Biochemist: The target is an RNase H type-1 domain-containing protein from Jeotgalibaca: MIRLFIDGGSNPKKQCSSIGILLINNGRQTQIGQKLANYVDNHQAEYLALIKSLELLIENELTEQLILCHSDSKMLVDAVNKHYTSNDKYKYLLEKLLSLLQHFSNFHLKWISEKENRGAHELAKQALYSK

The starting nanobody, numbered sequentially, is: QVQLVESGGGLVQPGRSLRLSCAASGYTIRGSYSAWYRQAPGKQRELVASIVGRSRTNYADSVKGRFTISRDNGKNTVYLQMNSLKPEDTAVYYCNVGSLDYWGQGTQVTVSS

Co-folded model of the target and the binder:
Amino acid sequence: MIRLFIDGGSNPKKQCSSIGILLINNGRQTQIGQKLANYVDNHQAEYLALIKSLELLIENELTEQLILCHSDSKMLVDAVNKHYTSNDKYKYLLEKLLSLLQHFSNFHLKWISEKENRGAHELAKQALYSK
Amino acid sequence: QVQLVESGGGLVQPGRSLRLSCAASGYTIRGSYSAWYRQAPGKQRELVASIVGRSRTNYADSVKGRFTISRDNGKNTVYLQMNSLKPEDTAVYYCNVGSLDYWGQGTQVTVSS
């Protein structure tokens, strides 16, 4: 079983964005905080954090595992579980995300509160302001 | 800085072949998500083919059996082999690399008699 926590970061004034990923596999943690090359809004960053997480899982051949993914973004969770968003701004990212999910046999995405997502949040926050 | 340089586009007759290349610098492709998208005039951009991980691929129904996506990690390059080209394949083809969404500038493919 794999537990996955994701968060996005965005600062419109400084025009920077980031992602945070915490992956737990059999007690082993992988922590990723990464500044994005281009500014995106906070919701786009949330999509990208999940997309990056799926890429990592595929690269490590972990697609057949039970994966419990956690996000504090209600918009992302709703869009992914419904396979639909009415907002054209995010439609492309949802399509990319769903195409990656086709490779997974047992993936579940659950909403959690921001309090419950501190690890991914701190990773995104630290990366957002890294030099 | 990540740069993607697309090449291999051009004008060809129906039934012929082209091979598109997307060479990356400032980013190591390896097993990262890589894809070709296309956009014809007046249409929305559409996914043509993608590759991720060791060899996991997806293809649009309209190109299955005719197009093949591949990559060469030694050259840090993603390819699209396009066989049996049809006029409806006419579009600007864009390389998309990395889960974090790097894009090339596009290369024109025109299929016309």
């Amino acid at each position: 079983m794999i537990r996955l926590f994701i968060d996005g970061g965005s600062n419109p004034k400084k025009q920077c964005s980031s992602i945070g990923i915490l992956l737990i596999n059999n007690g082993r943690q992988t922590q990723i905080g990464q500044k994005l090359a281009n500014y995106v809004d906070n919701h786009q960053a949330e999509y990208l954090a999940l997309i990056k997480s799926l890429e990592l899982l595929i690269e490590n051949e972990l697609t057949e595992q039970l994966i419990l993914c956690h996000s504090d973004s209600k918009m992302l969770v709703d869009a992914v579980n419904k396979h639909y968003t009415s907002n054209d701004k995010y439609k492309y990212l949802l399509e990319k995300l769903l195409s990656l999910l086709q490779h997974f046999s047992n993936f579940h995405l659950k909403w959690i509160s921001e309090k419950e997502n501190r690890g991914a949040h701190e990773l995104a926050k630290q990366a957002l302001y890294s030099k | 800085q990540v740069q993607l340089v697309e090449s291999g586009g051009g004008l060809v007759q129906p039934g012929r072949s082209l091979r598109l290349s997307c060479a990356a610098s400032g980013y190591t492709i390896r097993g990262s998500y890589s894809a070709w998208y296309r956009q014809a005039p007046g249409k929305q951009r559409e996914l043509v083919a993608s590759i991720v991980g060791r060899s996991r691929t997806n293809y649009a129904d309209s190109v299955k059996g005719r197009f093949t996506i591949s990559r060469d990690n030694g050259k840090n390059t993603v390819y699209l082999q396009m066989n049996s080209l049809k006029p409806e394949d006419t579009a600007v083809y864009y390389c998309n690399v990395g889960s974090l969404d790097y894009w090339g500038q596009g290369t024109q493919v025109t299929v016309s008699s």

Structural biologist: All structures and outcomes here are predictions from a structural model, plausible but untested.

Biochemist: Binder Tyr33 lies against target Lys96 and Leu100, while binder Ser99 hydrogen-bonds to target Glu55. Could mutating tyrosine 33 to asparagine and serine 99 to alanine weaken binding?

Structural biologist: Yes, it likely weakens it greatly. Asn33 loses target Leu100, and Ala99 only grazes target Leu48. The missing hydroxyl may matter, but neither mutation is isolated. The starting design remains our template.

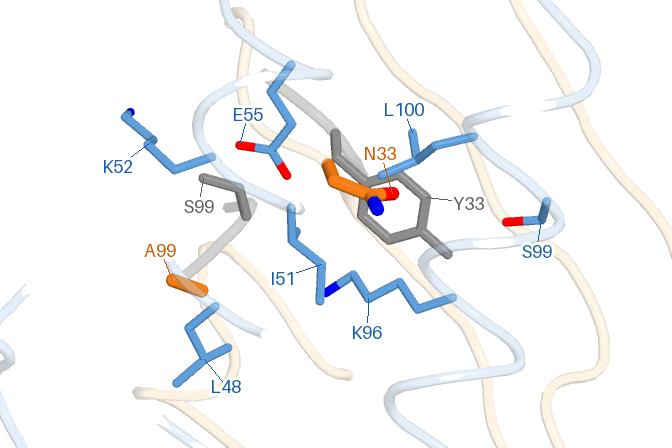
Tyrosine 33 to asparagine and serine 99 to alanine near target Glu55 and Lys96, with old side chains gray, new ones orange and target residues blue. These views use one predicted model apiece and draw its polar contacts as dashes; a bond that most other predictions lack is treated as absent in the text.

Biochemist: Binder Gly31 skims target Glu59, and binder Leu100 contacts target Ile19, Gln34 and Leu36. Say we engineer glycine 31 to arginine and leucine 100 to phenylalanine. Gain, loss or no real change?

Structural biologist: A predicted loss, so the template stays. Arg31 hardly reaches the target, and Phe100 loses Ile19, perhaps because a rigid ring fits less well.

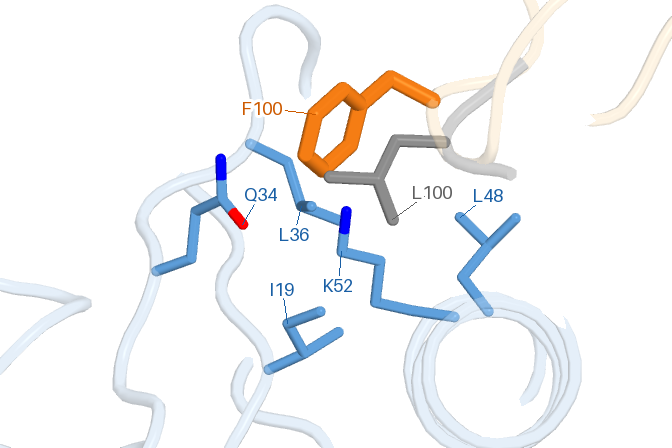
Leucine 100 to phenylalanine near target Ile19, Gln34 and Leu36.

Biochemist: Does glycine 31 to arginine alone, in CDR1 beside target Glu59, bring stronger binding?

Structural biologist: Yes, stronger binding is predicted, making this the template. Arg31 hydrogen-bonds to the Glu59 backbone, and its charge may suit this acidic patch. That implicates Phe100 in the previous loss.

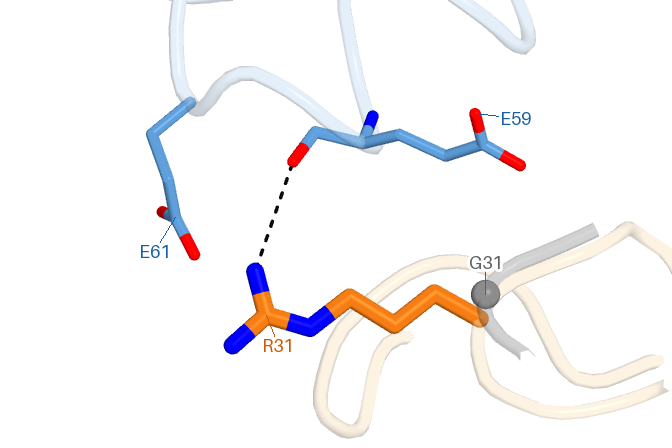
Glycine 31 to arginine near target Glu59 and Glu61.

Biochemist: Compared with that template, does arginine 31 to leucine, at the same backbone contact, improve binding?

Structural biologist: No, predicted binding declines sharply. Leucine touches target Glu59 but offers neither charge nor a side-chain hydrogen bond, probably a poor match here. Arg31 stays.

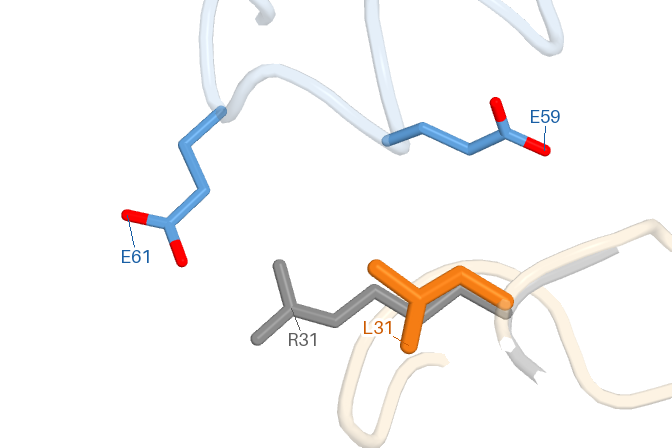
Arginine 31 to leucine near target Glu59 and Glu61.

Biochemist: Binder Thr57 brushes target His103, while Asp101 in CDR3 hydrogen-bonds to target Tyr92 and pairs with Lys96. Could threonine 57 to asparagine plus aspartate 101 to phenylalanine weaken binding?

Structural biologist: Yes, probably severely, so we keep neither. No reliable complex emerges, leaving the lost salt bridge only a suspect.

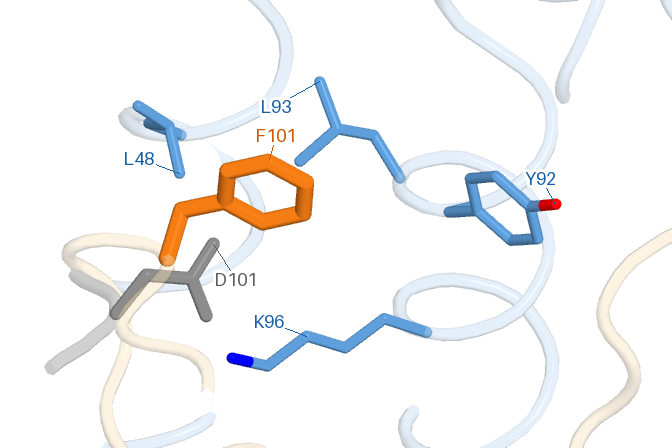
Aspartate 101 to phenylalanine, with target Tyr92, Leu93 and Lys96.

Biochemist: Say we mutate tyrosine 33 to lysine, where the ring meets target Lys96 and Leu100. Gain, loss or no change?

Structural biologist: A large predicted loss, and the template stands. The model cannot place this variant confidently, though repulsion from Lys96 is plausible.

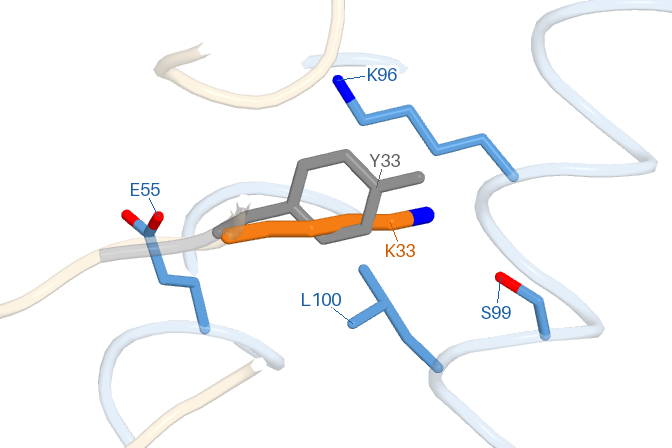
Tyrosine 33 to lysine, laid onto the template's pose near target Glu55, Lys96 and Leu100.

Biochemist: Binder Ser32 grazes target Glu55 and Glu59, while Asn58 in CDR2 hydrogen-bonds to target Ser99 and Gln102. Do serine 32 to arginine and asparagine 58 to tyrosine strengthen binding?

Structural biologist: Yes, in the model, and both enter the template. Arg32 forms a salt bridge with Glu59, and Tyr58 rests against target Ser99 and Gln102. Either the charge pairing or the broader ring surface could be responsible.

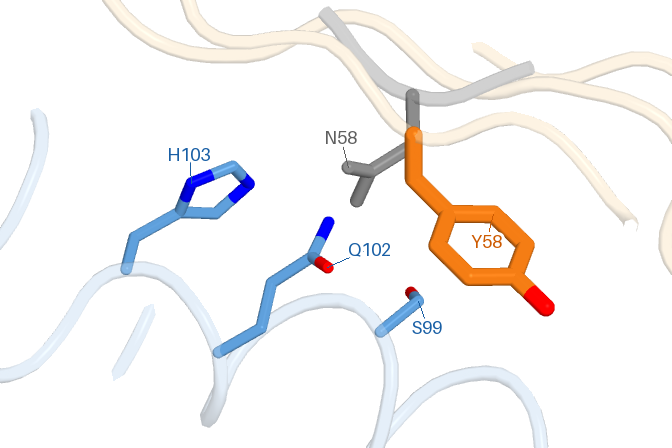
Asparagine 58 to tyrosine near target Ser99, Gln102 and His103.

Biochemist: Binder Val52 sits against target Ile58 and Leu100. Against the new template, does valine 52 to leucine improve binding?

Structural biologist: No, computed binding falls steeply. Leu52 trades target Leu100 for Glu55, and the salt bridges of binder Arg32 and Asp101 disappear. The longer side chain may shift the whole fit, so Val52 stays.

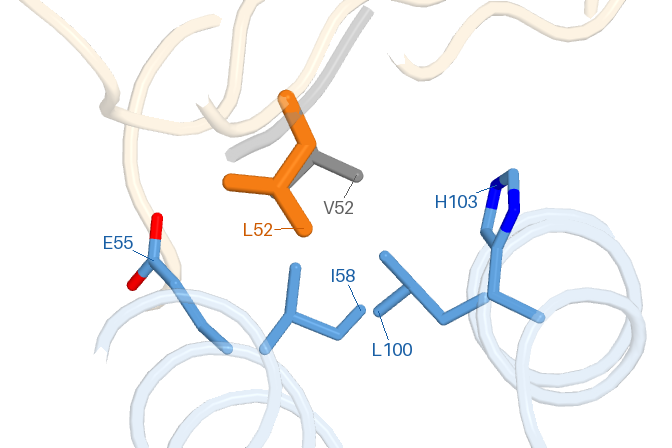
Valine 52 to leucine near target Glu55, Ile58 and Leu100.

Biochemist: Binder Tyr33 now lies against target Glu55, Lys96 and Leu100. Could tyrosine 33 to arginine weaken binding?

Structural biologist: Yes, likely by a lot, and it is dropped. Arg33 keeps the backbone hydrogen bond to Glu55 but brings positive charge close to Lys96. Repulsion would explain the lysine variant too.

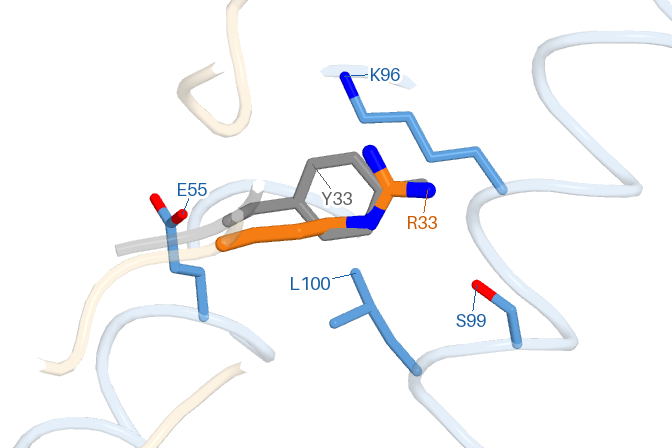
Tyrosine 33 to arginine near target Glu55, Lys96 and Leu100.

Biochemist: Binder Arg54 pairs with target Glu61, and binder Asp101 with target Lys96. Say we introduce arginine 54 to lysine and aspartate 101 to arginine. What happens to binding?

Structural biologist: A heavy predicted loss, without a dependable binding geometry. Reversing the charge beside Lys96 seems the likelier cause, though the mutations are not separated. Neither is kept.

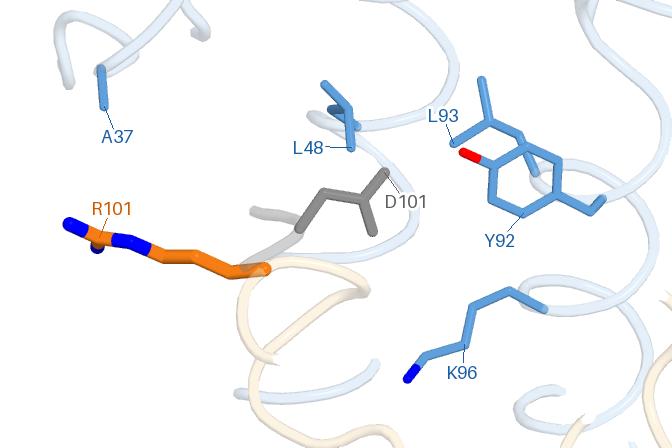
Aspartate 101 to arginine, with target Tyr92, Leu93 and Lys96.

Biochemist: Binder Tyr33 still meets target Lys96, and binder Leu100 touches target Gln34 and Leu36. Do tyrosine 33 to glutamine and leucine 100 to asparagine bring stronger binding?

Structural biologist: No, predicted binding roughly matches the template, which we retain. Gln33 hydrogen-bonds to Lys96, and Asn100 to Gln34 and the target's Ala37 backbone. These gains may offset binder Ser99 losing its hold on Glu55.

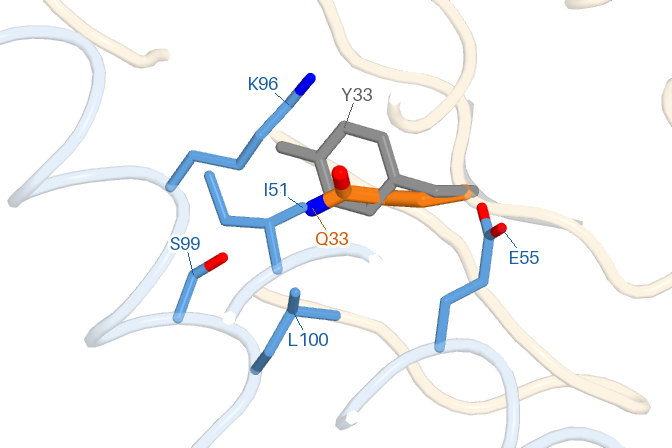
Tyrosine 33 to glutamine near target Glu55, Lys96 and Leu100.

Biochemist: Compared with the template, is binding improved by arginine 54 to tyrosine, at the salt bridge to target Glu61?

Structural biologist: No, it is predicted to be on a par. Tyr54 makes no lasting contact, suggesting that this salt bridge contributes little. The template is unchanged.

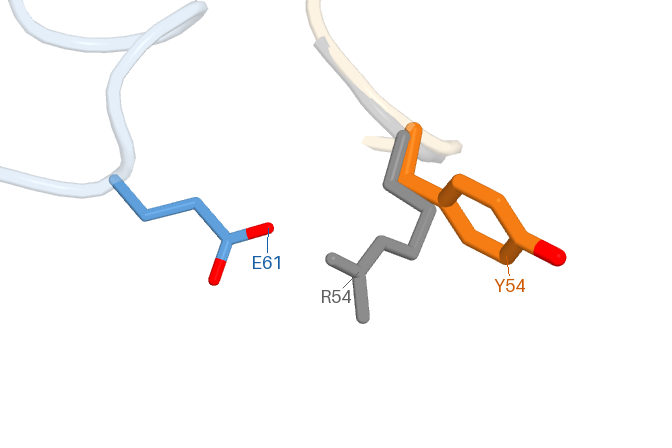
Arginine 54 to tyrosine near target Glu61.

Biochemist: Binder Arg32 pairs with target Glu59, and binder Ser99 nestles among target Ile51, Lys52 and Glu55. Could arginine 32 to phenylalanine with serine 99 to aspartate weaken binding?

Structural biologist: Yes, likely a great deal, so neither carries forward. Phe32 scarcely meets Glu59. Asp99 gains a salt bridge to Lys52 but loses Ile51 and Glu55, whose charge may repel it. Either mutation could be costly.

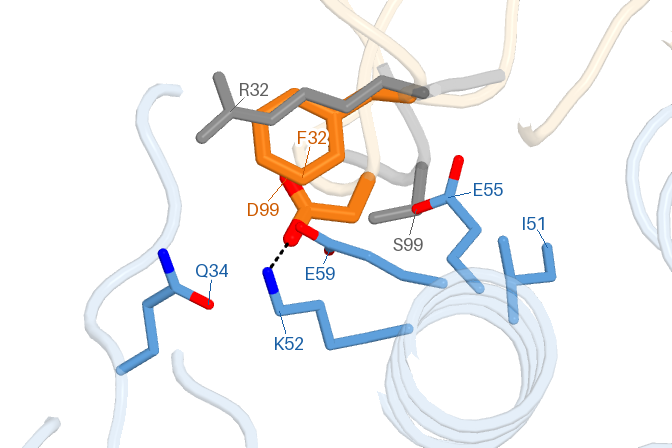
Arginine 32 to phenylalanine and serine 99 to aspartate near target Lys52, Glu55 and Glu59.

Biochemist: Binder Tyr58 covers target Ser99 and Gln102, while the binder's own Ser99 hydrogen-bonds to Glu55. Say we make tyrosine 58 to asparagine and serine 99 to proline. Gain, loss or no change?

Structural biologist: A large expected loss, and the template holds. Asn58 hydrogen-bonds to Gln102 again. Pro99 keeps serine's neighbours but cannot donate a hydrogen bond to Glu55. Losing that bond, or the tyrosine ring, might explain it.

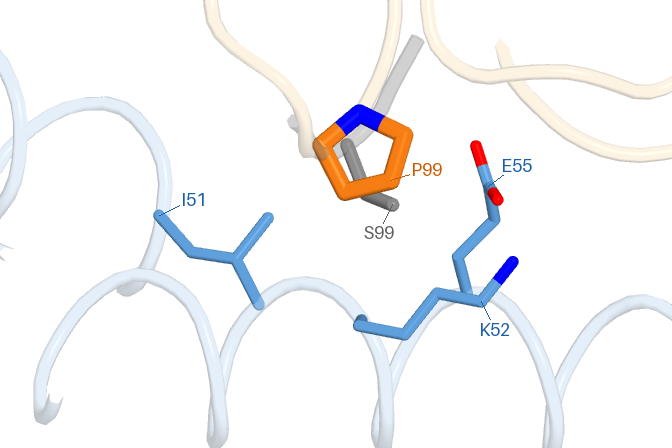
Serine 99 to proline near target Ile51, Lys52 and Glu55.

Biochemist: Binder Tyr33 contacts target Glu55, Lys96 and Leu100, and binder Asp101 engages Tyr92 and Lys96. Do tyrosine 33 to glycine and aspartate 101 to glutamate strengthen binding?

Structural biologist: Yes, stronger binding is predicted, and both are kept. Gly33 makes little contact, and Arg32 loses its salt bridge. Glu101 moves to hydrogen-bond with target Gln34, Ala37 and Asn38, while binder Leu100 picks up target Leu48. Removing the ring and lengthening the acid may together let CDR3 settle differently.

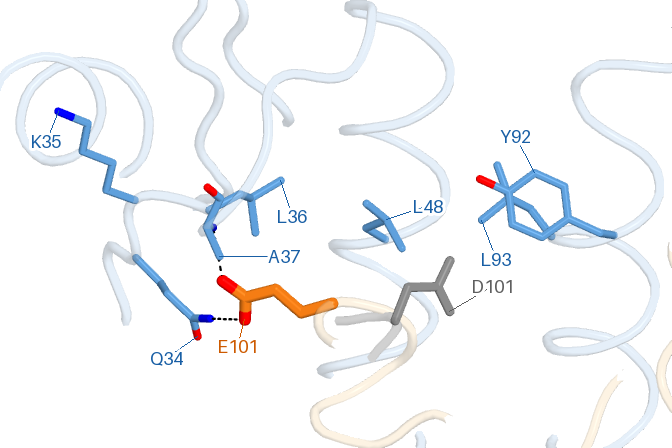
Aspartate 101 to glutamate near target Gln34, Leu36 and Ala37.

Biochemist: Which design is best overall, and what does this target want?

Structural biologist: That last variant, predicted to bind far better than the start, with a confidently modelled interface. It carries Arg31, Arg32, Gly33, Tyr58 and Glu101: QVQLVESGGGLVQPGRSLRLSCAASGYTIRRRGSAWYRQAPGKQRELVASIVGRSRTYYADSVKGRFTISRDNGKNTVYLQMNSLKPEDTAVYYCNVGSLEYWGQGTQVTVSS

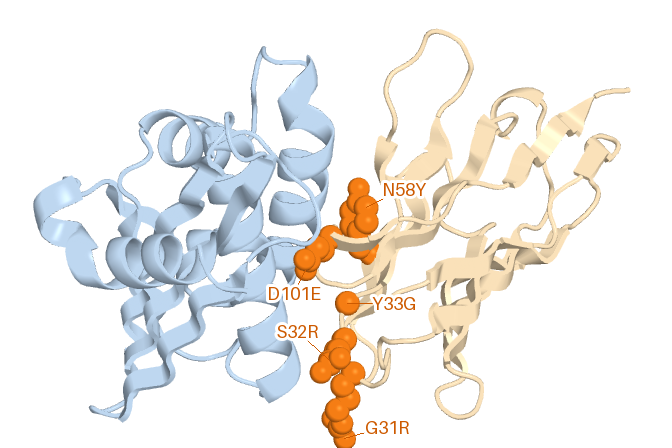
The final complex, with the target pale blue, the binder pale orange and the mutated side chains as orange spheres.

Structural biologist: The predictions favor a CDR3 with small, polar Ser99 bonding to target Glu55, Leu100 against target Leu48, Tyr92, Leu93 and Lys96, and Glu101 reaching the target's Gln34 to Asn38 stretch. In CDR2 they favor compact Val52 against target Ile58, supported by Arg56 at target Thr63 and Tyr58 on target Ser99. Framework Tyr37 and Trp103 flank target Tyr92, while Gln44 and Leu47 hold target Asp88 and Glu95.

Arginines at binder positions 31 and 32 appear to suit the acidic patch, although neither is a clear contact in the final model. Position 54 tolerates tyrosine, and position 33 can do without its ring. The predictions argue against positive charge at 33 and leucine at 31 or 52. Less certainly, since the evidence comes from paired mutations, they disfavor replacing Ser99, phenylalanine at 100, and phenylalanine or arginine at 101.